# A nanobody against bacterial ribosomal protein uL22

The starting design was a 121-residue nanobody, modelled with its framework face and CDR3 against a mostly helical surface of uL22, a protein of the large ribosomal subunit. All the structures here were computed, and every verdict on binding came from a prediction about the interface, with nothing measured.

Target: MEAKAIARYVRVSPRKARIVIDLIRGKSVPAAREILQFSDRAIAEVVAKTLNSAVANAENQHHVRPETLIVKAAFADEGPTLKRIRPRAKGSASRIRKRTSHITIIVAPREEA

Starting nanobody: QVQLVESGGGLVQAGGSLRLSCAASGYTSGIDLMGWFRQAPGKEREGVAAMIIRTGITLYADSVKGRFTISRDKGKNTVYLQMDSLKPEDTATYYCAAHVAYRYEIDKFHWGQGTQVTVSS

Here is the predicted structure of the unmutated complex.
Amino acid sequence: MEAKAIARYVRVSPRKARIVIDLIRGKSVPAAREILQFSDRAIAEVVAKTLNSAVANAENQHHVRPETLIVKAAFADEGPTLKRIRPRAKGSASRIRKRTSHITIIVAPREEA
Amino acid sequence: QVQLVESGGGLVQAGGSLRLSCAASGYTSGIDLMGWFRQAPGKEREGVAAMIIRTGITLYADSVKGRFTISRDKGKNTVYLQMDSLKPEDTATYYCAAHVAYRYEIDKFHWGQGTQVTVSS
């Protein structure tokens, strides 16, 4: 069995998200939560929310205890690049480009590894 | 089991320095990360600094970057936390922690007893 959660349109680049995600891949859920405390707060909060959603899905759908779960898979896909034109007082315009990500976390019991 | 023993805490004036040590013993072959957490009274425990044992890669909380340095001895079962430019908000109990993988159990963190760091203004 396994349970998944996806955070879509996260305002973090895939590269920055992957730095955090690589630390928690393969870890137990309790350990992953502790490891996230060493990461950039903005990224760590989004990853933690996604992890918690995957754990909640596992609890609700399969009645498993969170402490028995590991992060079986974790990855970030490139989302749309948000583009915006910002007017300038001196008659110039600038483009603001912000990369986004879709973050996926899959949890499962260790025995499925 | 893994046993962790911290030392080096104490009282220091703001702007000062302290060096914490943590020695690991027992089942140390499964340790893949060692580091430091801290907890002030009435607050949640928070991560401070960690080292990935295999690679030596270091990780720091934003609040301590540039002021704290985690290191290890060549014997690899002792890690150190050099704390410079200490501030009163660094006052907390500091816990050594090690992440350990076990063959037939869920991996987990092991914790030391803690050492008090007090930074006076």

Residues are numbered sequentially along each chain, without an antibody numbering scheme.

The target offered a helical face bearing A31, E34, I35, Q37 and F38. Nanobody F37 lay against E34, Q37 and F38, and F109 against A31, E34 and I35. Also from the nanobody, R45 formed a salt bridge with E34 and the G47 backbone hydrogen-bonded to Q37. In CDR2, A50 and L59 met target F38, with L59 also reaching target L23.

Around this patch, CDR3 residue H99 rested on target K27, D107 hydrogen-bonded to target S28, and I106 contacted target T68 and R110. Framework D62 sat near the similarly charged target D40. Each step made one or more replacements in the nanobody, starting from the best design so far and being compared with it.

## Position 109 and the target helix

The first step, F109W, was expected to reduce affinity sharply. The phenylalanine had covered target A31, I35 and part of E34, a largely nonpolar surface suited to a flat ring. With tryptophan the nanobody could no longer be placed reliably, so there were no new contacts to inspect. The larger indole may simply have needed more room than the site offered.

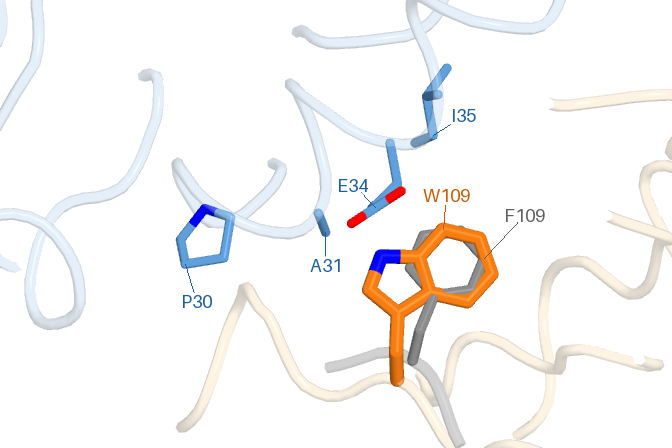
F109W laid onto the earlier pose beside target P30, A31, E34 and I35, with the old side chain gray, the new one orange and target residues blue. Throughout, dashed lines are the polar contacts of just the one model drawn; the description keeps to bonds found in a majority of the models.

With F109Y, computed binding went down a long way, and the binding mode was uncertain. Tyrosine keeps the ring that lay on target A31 and I35 and adds only a hydroxyl. That group could have been crowded, or buried without a hydrogen-bonding partner.

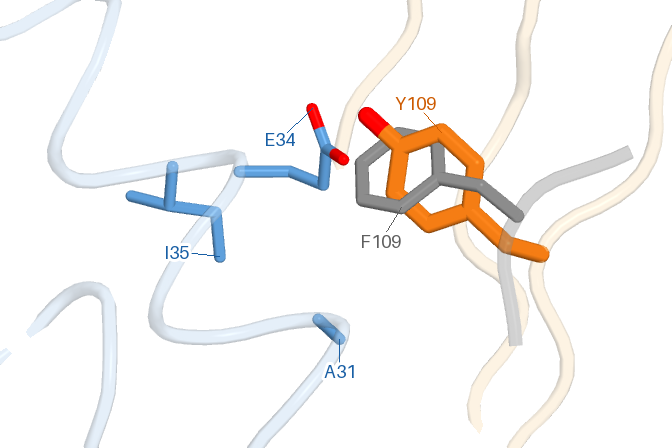
F109Y with target A31, E34 and I35.

Pairing L59V with F109W was strongly disfavored by the calculation and gave no dependable model of the complex. Valine is shorter than the leucine that had spanned target L23 and F38. However, F109W had already produced a large drop alone, so this step said little about valine.

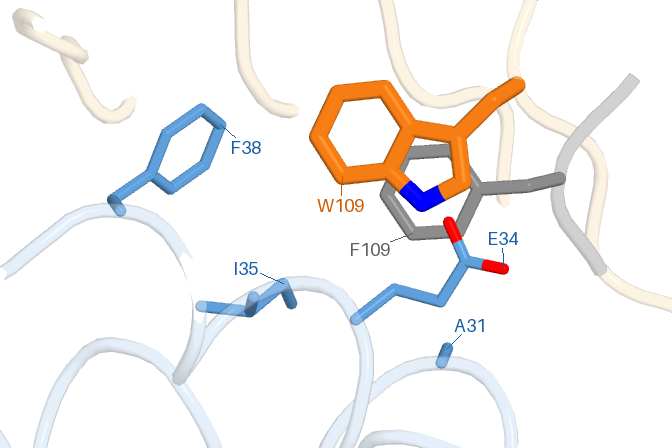
F109W near target A31, E34, I35 and F38.

## CDR3 and the K27–S28 loop

The next step combined A50W, H99E, I106N and D107L, and computed binding fell steeply. It put a bulky ring where alanine had met target F38, an acid beside target K27, and a polar amide where isoleucine had met target T68 and R110. It also removed the carboxylate available to hydrogen-bond with target S28. The acid might have suited the lysine, but with the pose unresolved and everything changed together, the effects could not be separated.

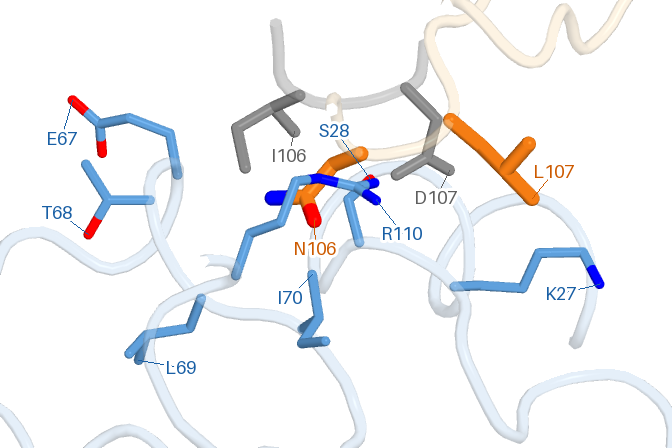
D107L and I106N laid onto the earlier pose, with target K27, S28, E67, T68, I70 and R110 among the residues drawn.

H99Y with Y104S was likewise expected to reduce affinity greatly, and the nanobody's placement became doubtful. The histidine had leaned on target K27, where a larger ring might have been awkward. Nanobody Y104 had made no consistent target contact, though it could have supported the shape of CDR3. Either replacement might have been responsible.

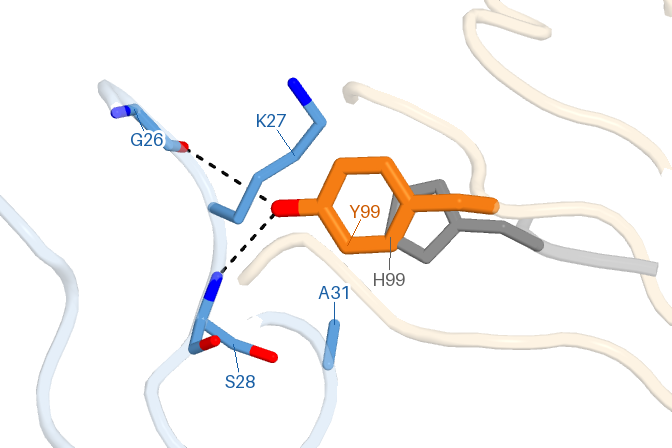
H99Y beside target G26, K27, S28 and A31.

## The nonpolar surface from A31 to L23

The calculation strongly disfavored F109M. Methionine is hydrophobic and flexible, yet no reliable arrangement emerged to replace the ring's contacts with target A31, E34 and I35. Taken with tryptophan and tyrosine, this suggested that the site depended on phenylalanine's particular size and shape as well as its nonpolar character.

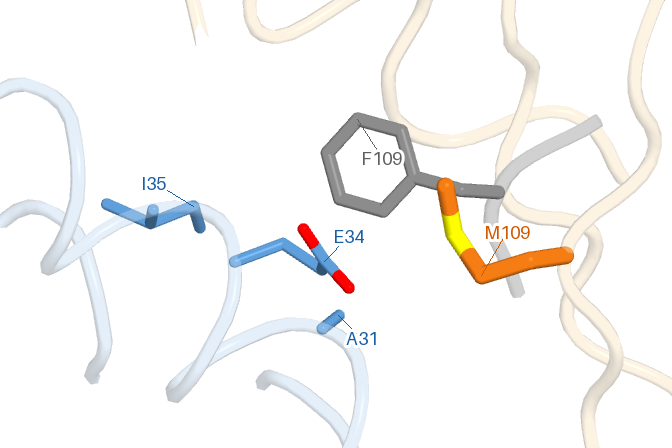
F109M with target A31, E34 and I35.

Computed binding went down with L59F, though less severely. Leucine had fitted against both L23 and F38 on the target. An aromatic ring might in principle have stacked with F38, but the prediction did not settle on a pose, perhaps because the rigid ring fitted that space poorly.

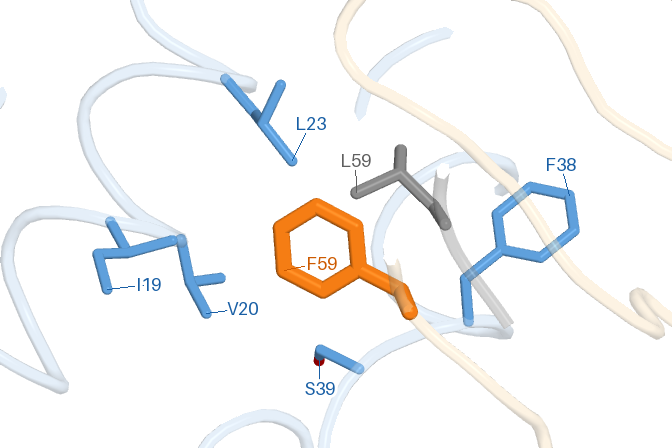
L59F among target I19, V20, L23, F38 and S39.

Together, L59I, E105D, I106L and F109L were expected to reduce affinity by a wide margin, and they left the docking uncertain. Each preserved the broad chemical class, but they changed the shapes presented to target L23, F38, T68 and the A31–I35 surface, and shortened an acid that had only grazed target R110. Losing the ring at nanobody position 109 was a plausible cause, though this step did not isolate it.

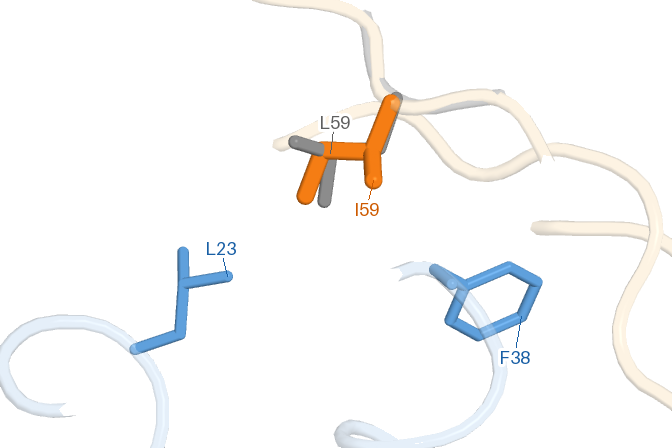
L59I laid onto the earlier pose beside target L23 and F38.

A step carrying A50G, L59F, D107S and F109I was also heavily disfavored, with no trustworthy complex. It altered both CDR2 contacts with target F38, shortened the partner of target S28, and removed the ring over target A31 and I35. L59F had been unfavorable alone, and the contributions of the others remained unknown.

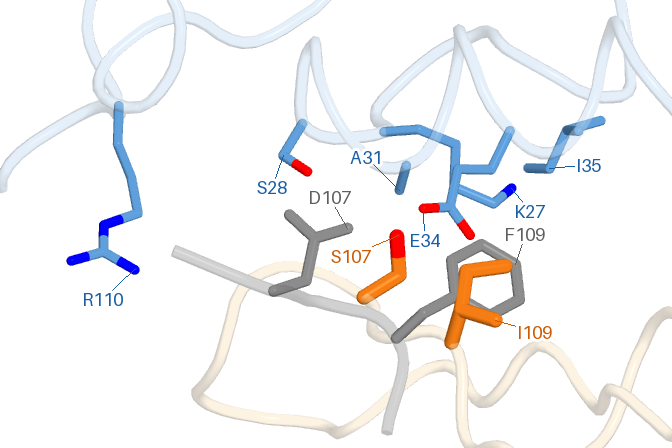
D107S and F109I with target K27, S28, A31, E34, I35 and R110.

For L59P, computed binding went down. Here the complex could be inspected: proline still contacted target L23 but no longer reached F38. Along with the phenylalanine result, this suggested that leucine had the length and shape to meet both. Proline may also have strained the CDR2 backbone.

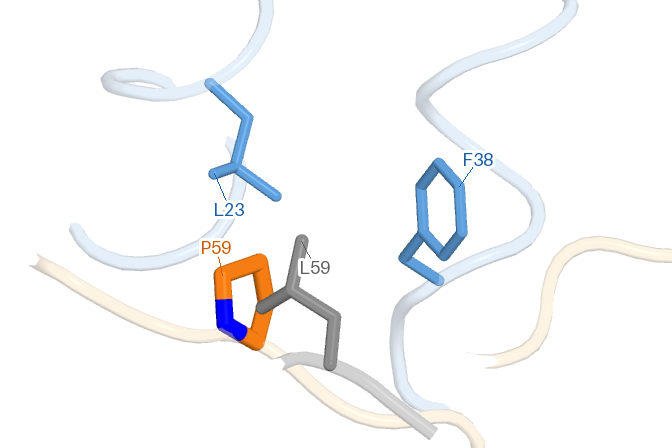
L59P beside target L23 and F38.

## CDR3 between R110 and K27

E105G left computed binding essentially unchanged. The glutamate had only brushed target R110, whereas the glycine backbone hydrogen-bonded to it, and nanobody W111 gained a contact with target E34. The acidic side chain therefore seemed dispensable, or its loss was offset by those contacts. The starting design remained the best design so far.

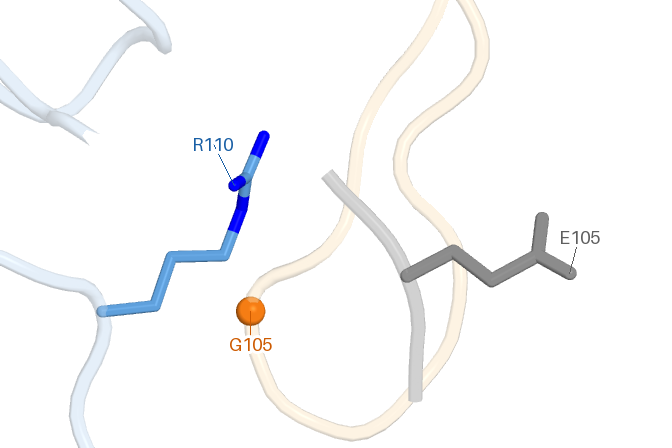
E105G near target R110, with the old binder laid onto the new pose.

A101R was expected to enhance affinity greatly, and it was carried forward. The alanine had made no regular contact, and the arginine ended up near target K27, a pairing of positive charges that would ordinarily be unfavorable. Elsewhere, nanobody I106 gained a contact with target I70, and nanobody W111 with target E34. CDR3 may have settled differently, but the W111 contact had also appeared with E105G without a net gain, and the contacts did not explain so large an effect.

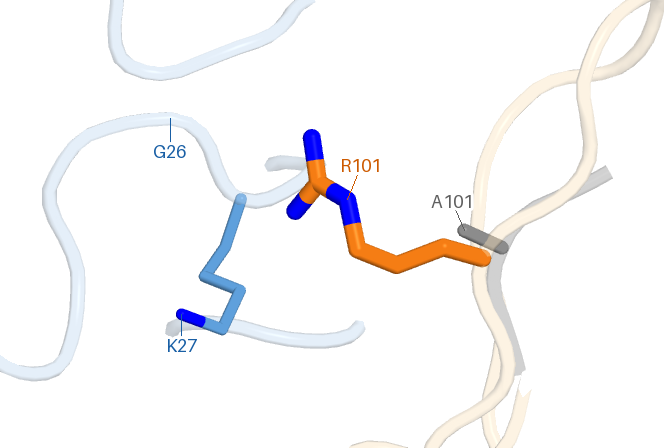
A101R beside target G26 and K27.

Adding I52A and H99L made computed binding go up again, and this became the best design so far. Nanobody position 52 only skimmed target L23 before and after. Leucine at 99 kept the contact with target K27 and extended to A31, plausibly because it suited the lysine's aliphatic stem and the alanine methyl.

Nanobody D32 also came against target K27, nanobody D62 came against target D40, and R101 no longer lay close to the charge of K27. In exchange, nanobody D107 lost a contact with K27 and the hydrogen bond from its own backbone to target S28. The leucine offered the more direct explanation, but neither replacement was tested alone.

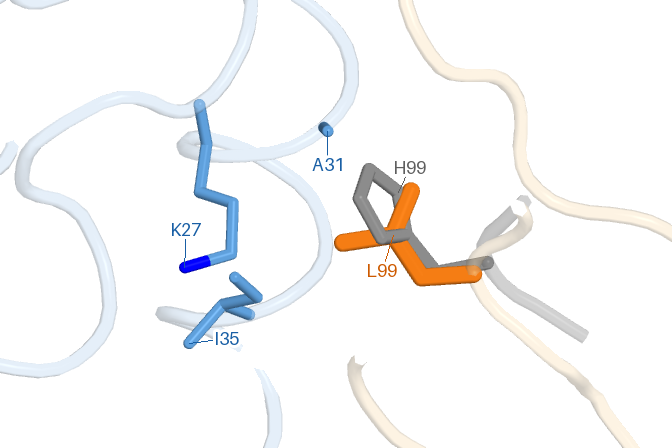
H99L with target K27, A31 and I35.

## The CDRs around I35 and F38

The combination of L33I, A50G, T55S and I106P was favored by the calculation and became the best design so far. In the nanobody, I33 retained leucine's contact with target I35, G50 made only marginal contact with target F38, and position 55 still had no persistent partner. Isoleucine 106 had by then been resting on target S28, while proline only lightly touched target S28, E67 and R110.

The direct contacts thus became lighter and did not account for the gain. Proline might have steadied CDR3, but the credit belonged to the set. A50G had also appeared in a strongly disfavored combination, which showed how little a group's outcome can say about one member.

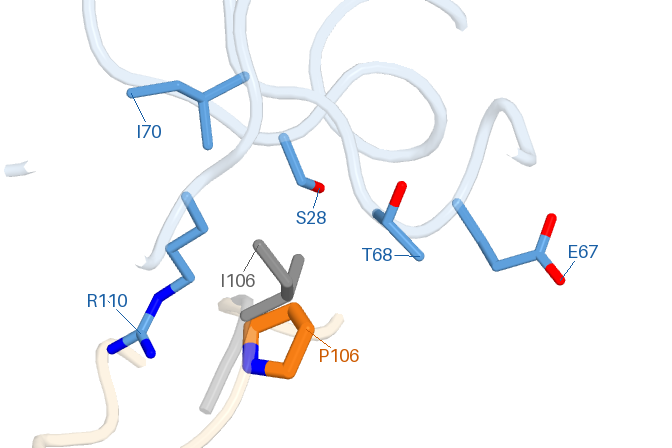
I106P near target S28, E67, T68, I70 and R110.

L99N with D107G sent computed binding far down, leaving the pose ill defined. Asparagine put a polar amide where leucine had covered target K27 and A31. Glycine removed the side chain that had hydrogen-bonded with the target's S28 and its backbone, and probably loosened the loop. Either loss could have mattered.

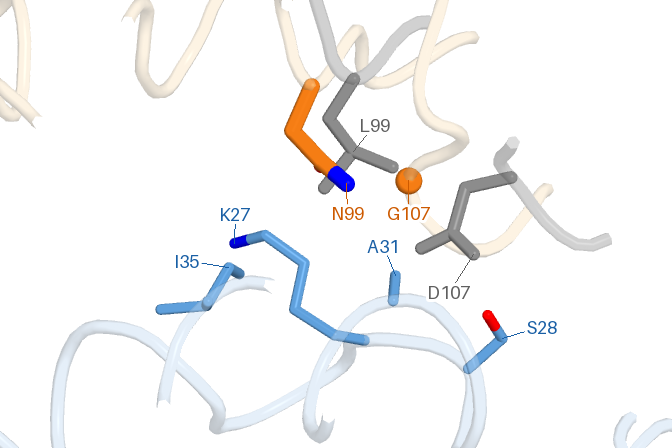
D107G and L99N with target K27, S28, A31 and I35.

G35L was expected to reduce affinity substantially. The nanobody's glycine had scarcely met target F38, whereas leucine made firm contact, and nanobody D32 traded its packing against target K27 for a salt bridge. However, the hydrogen bond from the nanobody G47 backbone to target Q37 disappeared, as did the backbone pairing of nanobody A61 with target F38. The added bulk probably wedged the framework away from the helix, at a cost the new contacts did not repay.

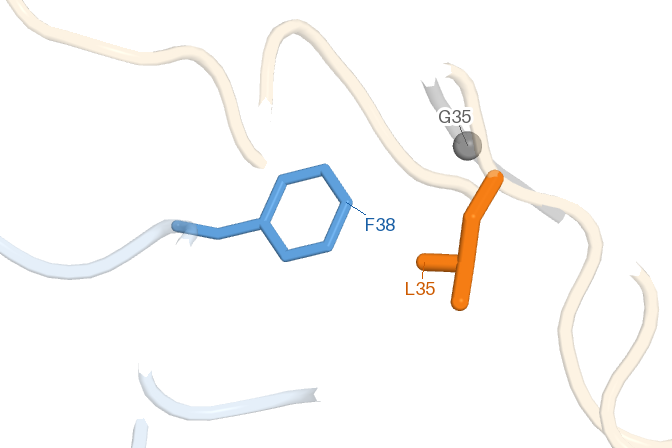
G35L beside target F38.

## The assembled interface

The best design overall carried L33I, A50G, I52A, T55S, H99L, A101R and I106P. Its computed binding was far above that of the start, and its interface was predicted with confidence.

Final nanobody: QVQLVESGGGLVQAGGSLRLSCAASGYTSGIDIMGWFRQAPGKEREGVAGMAIRSGITLYADSVKGRFTISRDKGKNTVYLQMDSLKPEDTATYYCAALVRYRYEPDKFHWGQGTQVTVSS

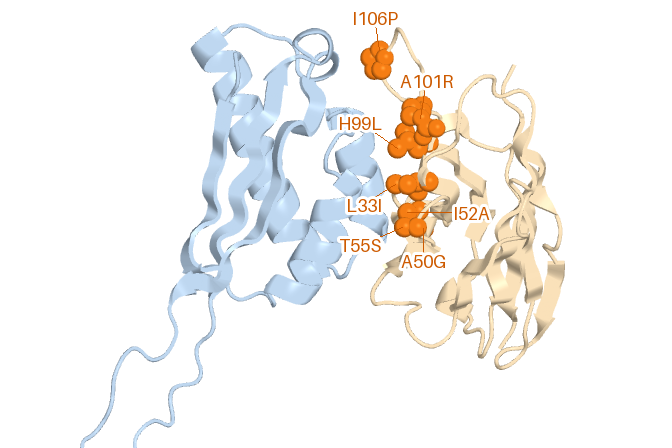
The whole final complex, with the target pale blue, the binder pale orange and side chains that differ from the start shown as orange spheres.

## What the target wanted

The predictions favored closely fitted nonpolar side chains over the target helix: phenylalanine at nanobody 109 against A31, E34 and I35, and leucine at nanobody 59 across L23 and F38. Nanobody F37, which was never varied, and I33 completed that surface. Glycine at nanobody 35 appeared to leave room for the backbone hydrogen bonds from G47 to target Q37 and from Y60 and A61 to target F38.

In CDR3, the calculation favored arginine at 101, for reasons that remained unclear, and leucine at 99 and proline at 106 as parts of combinations. Keeping D107 against target S28 looked prudent, although it was never replaced alone. The final model also had the backbones of nanobody Y102, R103 and E105 hydrogen-bonding to target R110, and nanobody K65 forming a salt bridge with target D40.

The predictions argued against replacing F109 or L59, even with similar residues, against stripping the nonpolar contact at 99 together with the carboxylate at 107, and against filling the space at 35 with a side chain as bulky as leucine.